Mutations at the interface of a nanobody with a GntR-family regulator

A helical surface rich in arginine and glutamate poses a mixed chemical problem: a binder must accommodate charges of both signs as well as the nonpolar groups between them. The target here, a GntR-family transcriptional regulator from Pseudonocardia, presented such a surface to a 119-residue nanobody. All structures and binding outcomes were computed, and none was measured experimentally.

Target sequence: MARAPLARAAGRSTALVLAELRRAISQGDLAPGEQIRQQLWADRIGVSRPPLREALEILTTEGLVVHGVNQGYFVTRFSRDEMQQLYTMRLLLEQEALTSLRWPDENRLAEFEEQVRGIEEHALAGRPDIAMQGLSDLYIGIYQLCGRHLIVDEIQRLWIKTTAYRSLSFDIMRDPAASGRRLRGILELLREHDLDALRETLLHPTIRGKLGTAVPDVAHHEQGDDGRVVAS

Starting nanobody: EVQLVESGGGLVQPGRSLTLSCAASGFTIGSYWMGWYRQAPGKQRELVAAIFRRYIEYADSVKGRFTISRDNAKNSIYLQMNSLRPEDTALYYCAREDLRSYTGDGSVWGQGTQVTVSS

Backbone model:
């Protein structure tokens, strides 16, 4: 009778921490600009500090977390102007991907349809982390139809940076059935080769219109610089 | 000004048919999910049918009895309701959902039309 070994803290523990931190950020348990207390989260997840720190460095490389020298790790926060710049960069790259999009065949469309079904099922079952990952995978998969991986890689990095602002994940969980209809509508536009409607649908409203007041601003509280927080 | 105006409700006997209409103004319906919802006394509003391009979705309770359709030239959607039952009694709403909104805040509702199925 073979005994399964206990999970070790190495790569498996780092993957667990990554999943939990991404979930916490996307669901608002960690807000933009909030410090990620390493011991607290290590205890909460049930891991030691080394895999936690390794995960934080990966998130820092992705742009979801920032490392303040001698201050620890914080969820990335953007000003209104910085968010507008992020959405401007998304406009440029996502429009380019759509301009060079190669229309999917029926087999590829069937794969997208299965992804949409899974997203809706997980959202209805109260599994927002899985549903939101599926949504990200779906959108990136659509942009991948352009066949230009350097462009798609940058699009994905920009999507990760905006995770804490929850625009897409909030929509899915507020009304999973309506979100499912939205996603099936996108697939119908792909089937019809309707590039104009795809641009209208896939690009964030700020990207389609004038940059401005629709972009979320800084999170709940001011981020101090280098620990010089003004007493209030 | 974006508006949805429902019509065609009324009192009908069980087993009979009724056609609801929703005329849209201030926007072109082909760019949006359009749908029929209903709310019975003491119950939550529920989807009845939705349409976008060629894709159509029905609630299980109405499949095979109700048909949604769209006429782009008249900027309208319709709900053909056959084999009506007393449990179909409800206030029926036409709705537009903004396919392009990340926040999901773009829904527009009509004021509703009453359907009553009774002897």
């Amino acid at each position: 009778m073979a005994r399964a070994p206990l999970a070790r803290a190495a790569g498996r523990s780092t993957a667990l921490v990554l999943a939990e931190l991404r979930r916490a950020i996307s669901q608002g348990d960690l807000a933009p600009g909030e410090q990620i207390r390493q011991q607290l989260w290590a205890d909460r997840i049930g891991v030691s500090r080394p895999p936690l720190r390794e995960a934080l460095e990966i998130l820092t490389t992705e742009g979801l977390v920032v490392h303040g020298v001698n201050q620890g790790y914080f969820v990335t926060r953007f000003s209104r102007d910085e968010m507008q710049q992020l959405y401007t960069m998304r406009l440029l790259l996502e429009q380019e991907a759509l301009t060079s999009l190669r229309w999917p065949d029926e087999n590829r469309l069937a794969e997208f349809e299965e992804q949409v079904r899974g997203i809706e099922e997980h959202a209805l079952a109260g599994r927002p982390d899985i549903a939101m990952q599926g949504l990200s995978d779906l959108y990136i998969g659509i942009y991948q139809l352009c066949g230009r991986h350097l462009i798609v890689d940058e699009i994905q990095r920009l999507w990760i940076k905006t995770t804490a602002y929850r625009s897409l994940s909030f929509d899915i969980m507020r009304d999973p059935a309506a979100s499912g209809r939205r996603l099936r509508g996108i697939l119908e536009l792909l089937r019809e080769h309707d590039l104009d409607a795809l641009r209208e649908t896939l690009l964030h409203p700020t990207i389609r219109g004038k940059l401005g007041t629709a972009v979320p601003d800084v999170a709940h509280h001011e981020q101090g610089d280098d620990g010089r927080v003004v007493a209030s | 000004e974006v508006q949805l105006v429902e019509s065609g409700g009324g009192l009908v006997q069980p087993g009979r048919s009724l056609t609801l209409s929703c005329a849209a103004s201030g926007f072109t319906i082909g760019s949006y999910w359009m749908g029929w919802y209903r709310q019975a006394p003491g119950k939550q509003r529920e989807l009845v049918a939705a349409i976008f391009r060629r894709y159509i979705e029905y609630a299980d309770s109405v499949k095979g009895r109700f048909t949604i359709s769209r006429d782009n030239a008249k900027n309208s959607i319709y709900l053909q309701m056959n084999s009506l039952r007393p449990e179909d009694t409800a206030l029926y709403y036409c709705a537009r959902e903004d396919l392009r909104s990340y926040t999901g805040d773009g829904s527009v509702w009509g004021q509703g039309t009453q359907v009553t199925v009774s002897s």

Residues are numbered sequentially along each chain, without an antibody numbering scheme. All mutations were in the nanobody, whose binding loops are CDR1, CDR2 and CDR3.

Arg100Gly removed a CDR3 side chain that lay against target Glu200 and Thr201 and formed a salt bridge with the glutamate. The mutation weakened predicted binding, and the starting design was retained. The variant could not be placed reliably on the target, so lost packing and a more flexible loop were only plausible explanations.

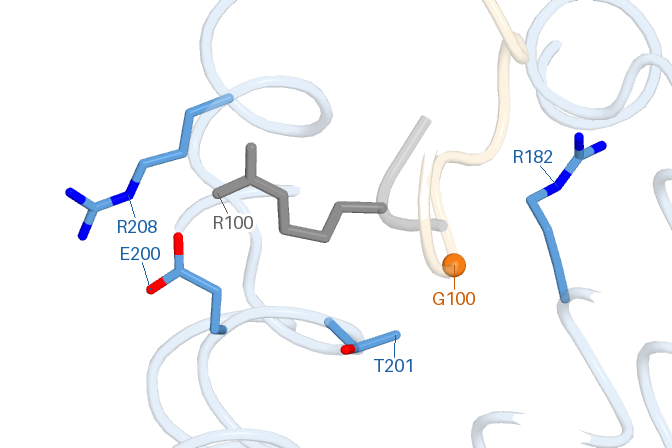
Arg100Gly near target Arg182, Glu200, Thr201 and Arg208, with the old side chain gray, the new residue orange and the target residues blue. Here and below, any dashes link polar atoms that lie close in one sampled model; a bond that most other predictions lack is treated as absent in the text.

Tyr102Trp enlarged a CDR3 residue that hydrogen-bonded to target Arg90. The effect on predicted binding was positive, and this variant became the best design so far. The tryptophan settled among target Leu135, Phe170, Ile172, Ser179, Arg182 and Leu183. Burial of its broad indole ring in this largely nonpolar pocket probably outweighed the lost hydrogen bond.

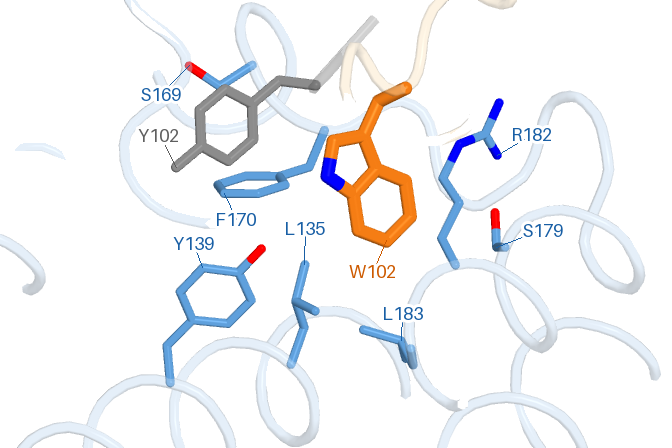
Tyr102Trp with target residues including Leu135, Phe170, Ser179, Arg182 and Leu183.

Thr28Ser, Arg54Ser and Gly104Ser together changed one residue in each loop. Thr28 had no persistent contact, Arg54 grazed target Glu188 and Glu192, and Gly104 grazed target Arg182. Predicted binding rose, and all three were carried forward. Ser28 remained unengaged, Ser54 hydrogen-bonded to target Glu188, and Ser104 made a backbone hydrogen bond with target Arg174. These bonds may have helped, but no single mutation could be credited.

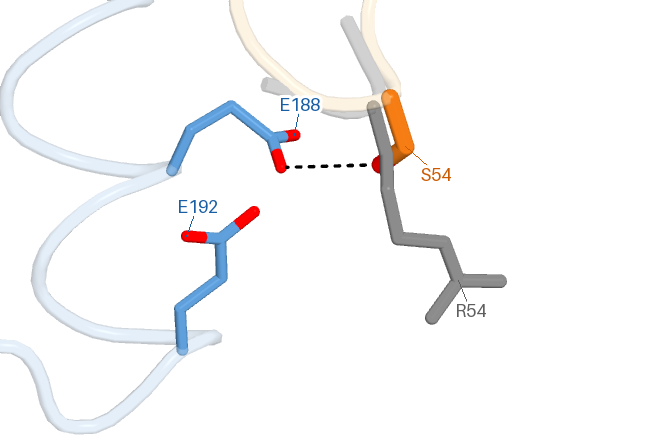
Arg54Ser beside target Glu188 and Glu192.

Leu99Gln placed an amide in CDR3 where leucine had rested against target Arg182. When it was introduced, modelled binding weakened, and leucine was kept. Gln99 only brushed target Arg182 and Thr201, and nanobody Arg100 lost its packing against Thr201. A long polar side chain probably paid a cost for shedding water here without finding a hydrogen-bond partner.

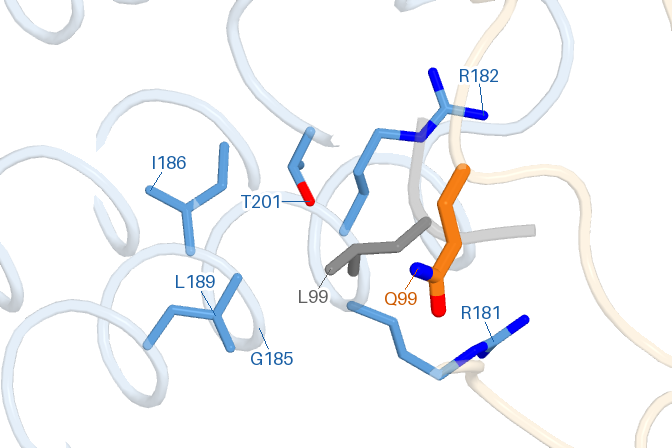
Leu99Gln with target residues including Arg182, Gly185, Leu189 and Thr201.

Tyr55Phe removed the hydroxyl from a CDR2 ring lying against target Arg184 and Glu188. This greatly weakened predicted binding and was not retained. Phe55 kept the contact with Arg184 but lost Glu188, and nanobody Trp33 lost contact with target Gly185. A wholly nonpolar ring may have suited the two charged neighbors poorly, although these modest changes did not fully explain so large a loss.

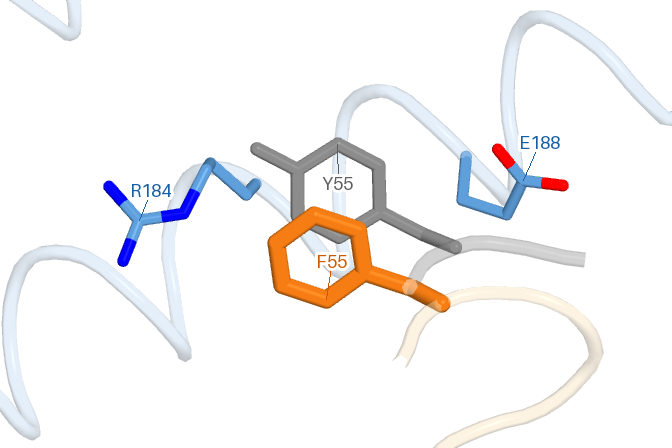
Tyr55Phe beside target Arg184 and Glu188.

Gly30Arg and Tyr55His were tested together, replacing a CDR1 glycine that had no stable contact and the same tyrosine beside target Arg184 and Glu188. Their effect on computed binding was positive, and both entered the best design so far. Arg30 formed a salt bridge with target Glu192, while His55 met Arg184 and Glu188 only lightly. Nanobody Arg53 gained packing against target Glu188, as did nanobody Glu57 against Arg184. The added charge pair, the smaller polar ring or both could have been responsible.

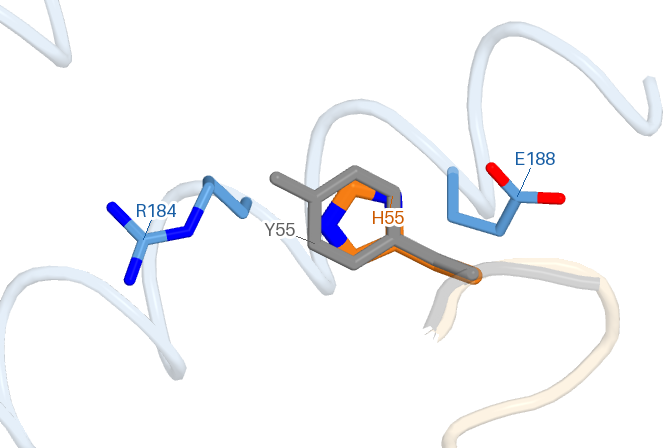
Tyr55His beside target Arg184 and Glu188.

Arg100Leu removed the charge from a side chain that now lay along target Glu200, Thr201 and His204. Predicted binding stayed about level, and arginine was kept. Leucine preserved all three contacts and made a backbone hydrogen bond with His204. Taken with the glycine variant, this suggested that the position needed a side chain to pack more than it needed a positive charge.

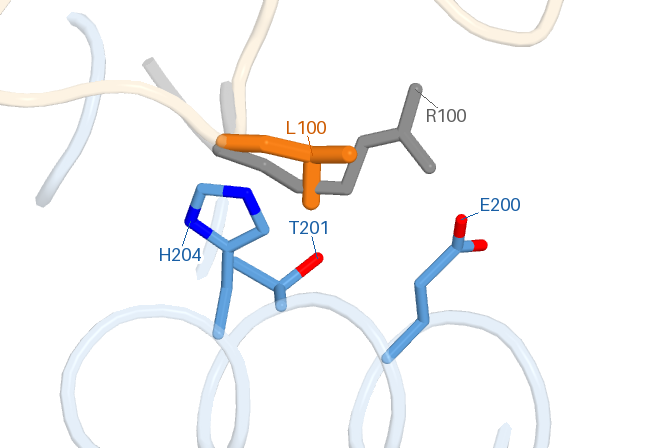
Arg100Leu with target Glu200, Thr201 and His204.

Leu99Thr shortened a residue that by this stage contacted target Gly185 and Thr201. When it was introduced, modelled binding was essentially unchanged, and leucine remained. Thr99 made only a glancing contact with target Arg182, but nanobody Ser54 and Asp98 gained hydrogen bonds to target Glu188 and Arg182, respectively. These may have offset the lost packing, and compact threonine may have been easier to accommodate than glutamine.

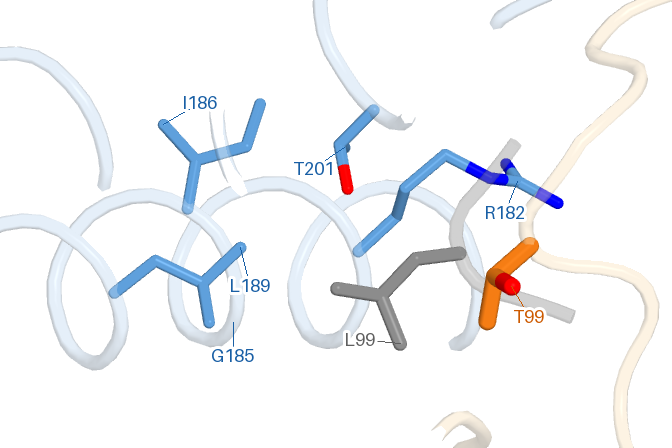
Leu99Thr with target Arg182, Gly185, Ile186, Leu189 and Thr201.

Arg30Phe, Leu99Asp and Arg100Gly were combined in one variant. Arg30 had paired with target Glu192, Leu99 had contacted target Gly185 and Thr201, and Arg100 had spanned target Glu200, Thr201 and His204. Predicted binding dropped sharply, and none was retained. The nanobody shifted, leaving Phe30 without a steady partner, Asp99 with a backbone hydrogen bond to target Arg182, and Gly100 skimming target Phe170, Ser179 and Arg182. CDR2 also lost packing. Removing several supports at once probably unsettled the interface, but their contributions could not be separated.

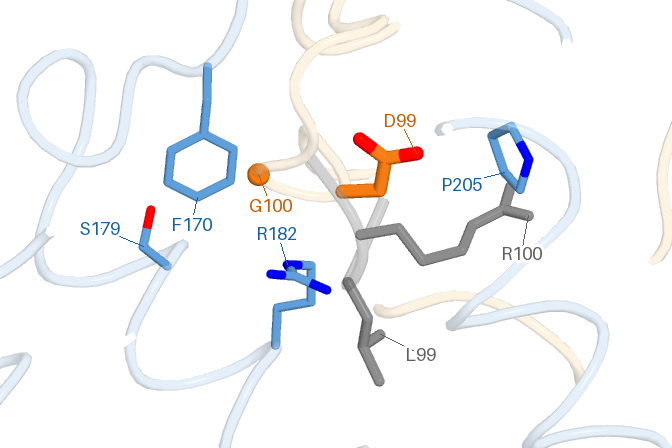
Arg100Gly and Leu99Asp near target Phe170, Ser179, Arg182 and Pro205, with the previous nanobody superimposed on the new pose.

Trp33Thr removed a large CDR1 ring that leaned on target Arg181 and hydrogen-bonded to its backbone. The mutation left predicted binding much as it was and was not adopted. Thr33 had no lasting contact, whereas nanobody His55 gained packing against target Arg184 and Glu188. The tryptophan's contacts thus appeared dispensable, perhaps because CDR2 compensated.

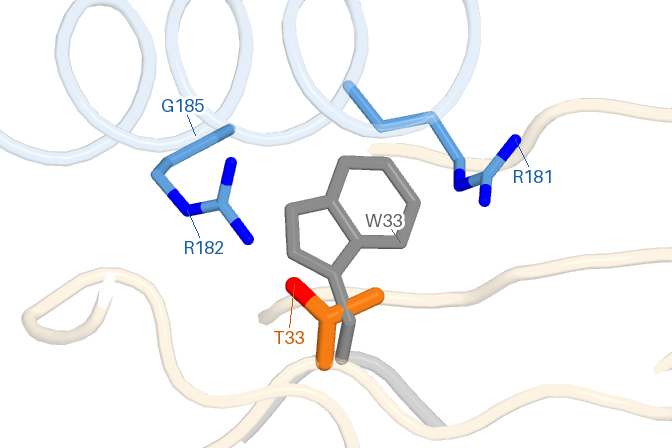
Trp33Thr near target Arg181, Arg182 and Gly185.

Ile56Ala trimmed a CDR2 residue with no consistent target contact. The effect on computed binding was neutral, and isoleucine stayed. Alanine was likewise out of contact, which probably explained the tolerance. Contacts gained elsewhere, including a hydrogen bond from nanobody Thr103 to target Arg208, brought no evident benefit.

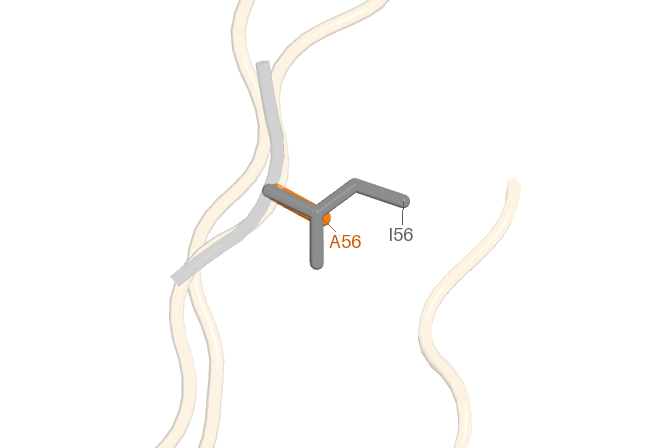
Ile56Ala, with no target residue near enough to be drawn.

Trp102Tyr restored the starting residue where tryptophan occupied the pocket around target Leu135, Phe170 and Leu183. Predicted binding dropped, so tryptophan was retained. The tyrosine lay against target Thr206 instead, and nanobody Ser101 and Thr103 lost their respective contacts with target Arg182 and Ser169. The exchange in both directions suggested that the larger, less polar ring held this part of CDR3 in place.

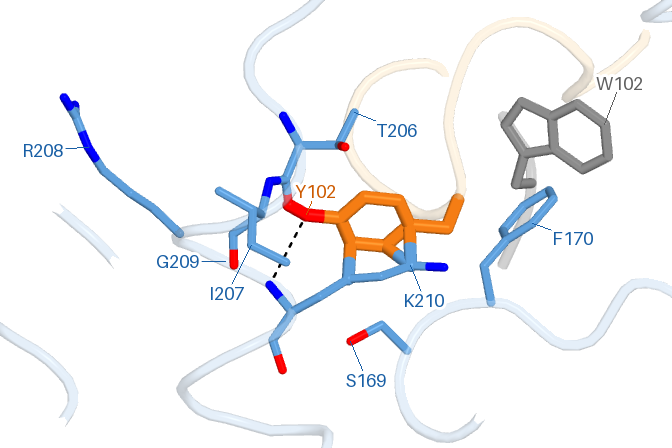
Trp102Tyr with target residues including Ser169, Phe170, Thr206 and Arg208.

Trp33Ile put a branched aliphatic group in place of the ring that contacted target Arg181 and its backbone. When it was introduced, modelled binding improved, giving a new best design so far. Ile33 kept the packing against Arg181 without the hydrogen bond. Nanobody Ser54 gained a backbone hydrogen bond with target Glu188, and nanobody His55 settled against Arg184 and Glu188. Isoleucine may have been small enough to let CDR2 seat closely while preserving a contact that threonine had lost.

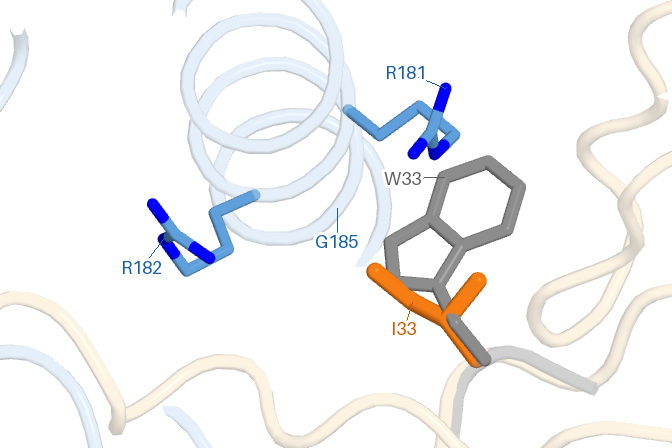
Trp33Ile near target Arg181, Arg182 and Gly185.

Asp98Tyr replaced a CDR3 carboxylate that scarcely reached target Arg182. The mutation weakened predicted binding and was set aside. Tyr98 made a backbone hydrogen bond with Arg182 and some packing was gained elsewhere, but nanobody Ser54, Arg100 and Ser101 lost interactions with target Glu188, His204 and Arg174, respectively. The bulky ring may have disturbed the loop, although these mixed changes gave no clear explanation.

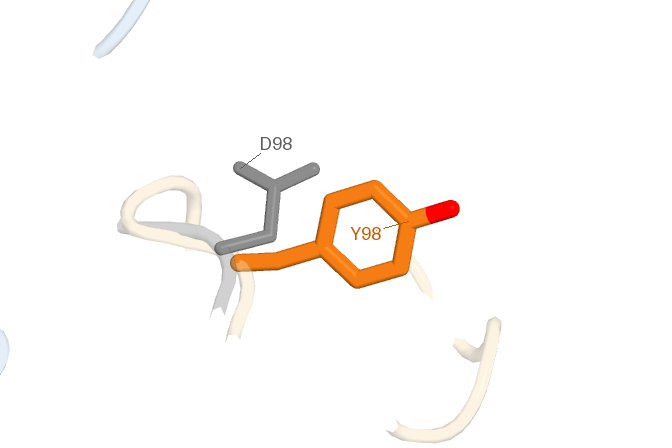
Asp98Tyr, with no target residue close enough to be shown.

Leu99Ile moved the branch point of the side chain resting on target Gly185 and Thr201. Its effect on predicted binding was neutral, and leucine was kept. Isoleucine made the same two contacts, although nanobody Ser101 lost a backbone hydrogen bond with target Arg174. Similar size and hydrophobicity probably made the isomers interchangeable.

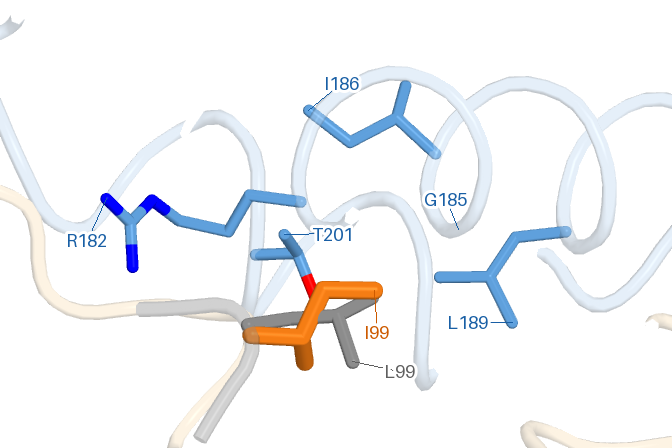
Leu99Ile with target Arg182, Gly185, Ile186, Leu189 and Thr201.

The best design overall carried Thr28Ser, Gly30Arg, Trp33Ile, Arg54Ser, Tyr55His, Tyr102Trp and Gly104Ser. It ranked far above the starting nanobody in predicted binding, and its interface was modelled with confidence.

Final nanobody: EVQLVESGGGLVQPGRSLTLSCAASGFSIRSYIMGWYRQAPGKQRELVAAIFRSHIEYADSVKGRFTISRDNAKNSIYLQMNSLRPEDTALYYCAREDLRSWTSDGSVWGQGTQVTVSS

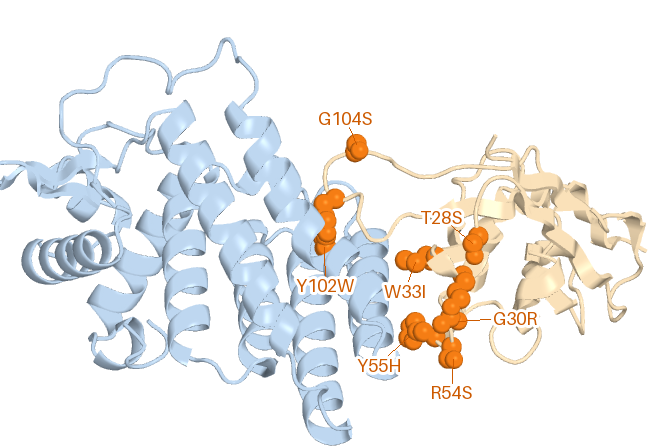
The whole final complex, with the target pale blue, the nanobody pale orange and the side chains that differ from the start as orange spheres.

Overall, the predictions favored nonpolar anchors surrounded by polar and oppositely charged partners. In CDR3, they preferred tryptophan at position 102, in the pocket lined by target Leu135, Phe170 and Leu183. Position 100 accepted arginine or leucine along target Glu200, Thr201 and His204, and position 99 accepted leucine, isoleucine or threonine. In CDR1, medium-sized isoleucine at position 33 best suited target Arg181, while in CDR2 a ring with a polar group was favored at position 55, beside target Arg184 and Glu188. The final model also paired nanobody Arg30 and Arg53 with the acidic patch around target Glu192, and nanobody Glu57 and Glu97 with target Arg184 and Arg181, although none of these pairs was tested alone. The predictions argued against phenylalanine at nanobody position 55, tyrosine at 98 or 102, glutamine at 99 and glycine at 100.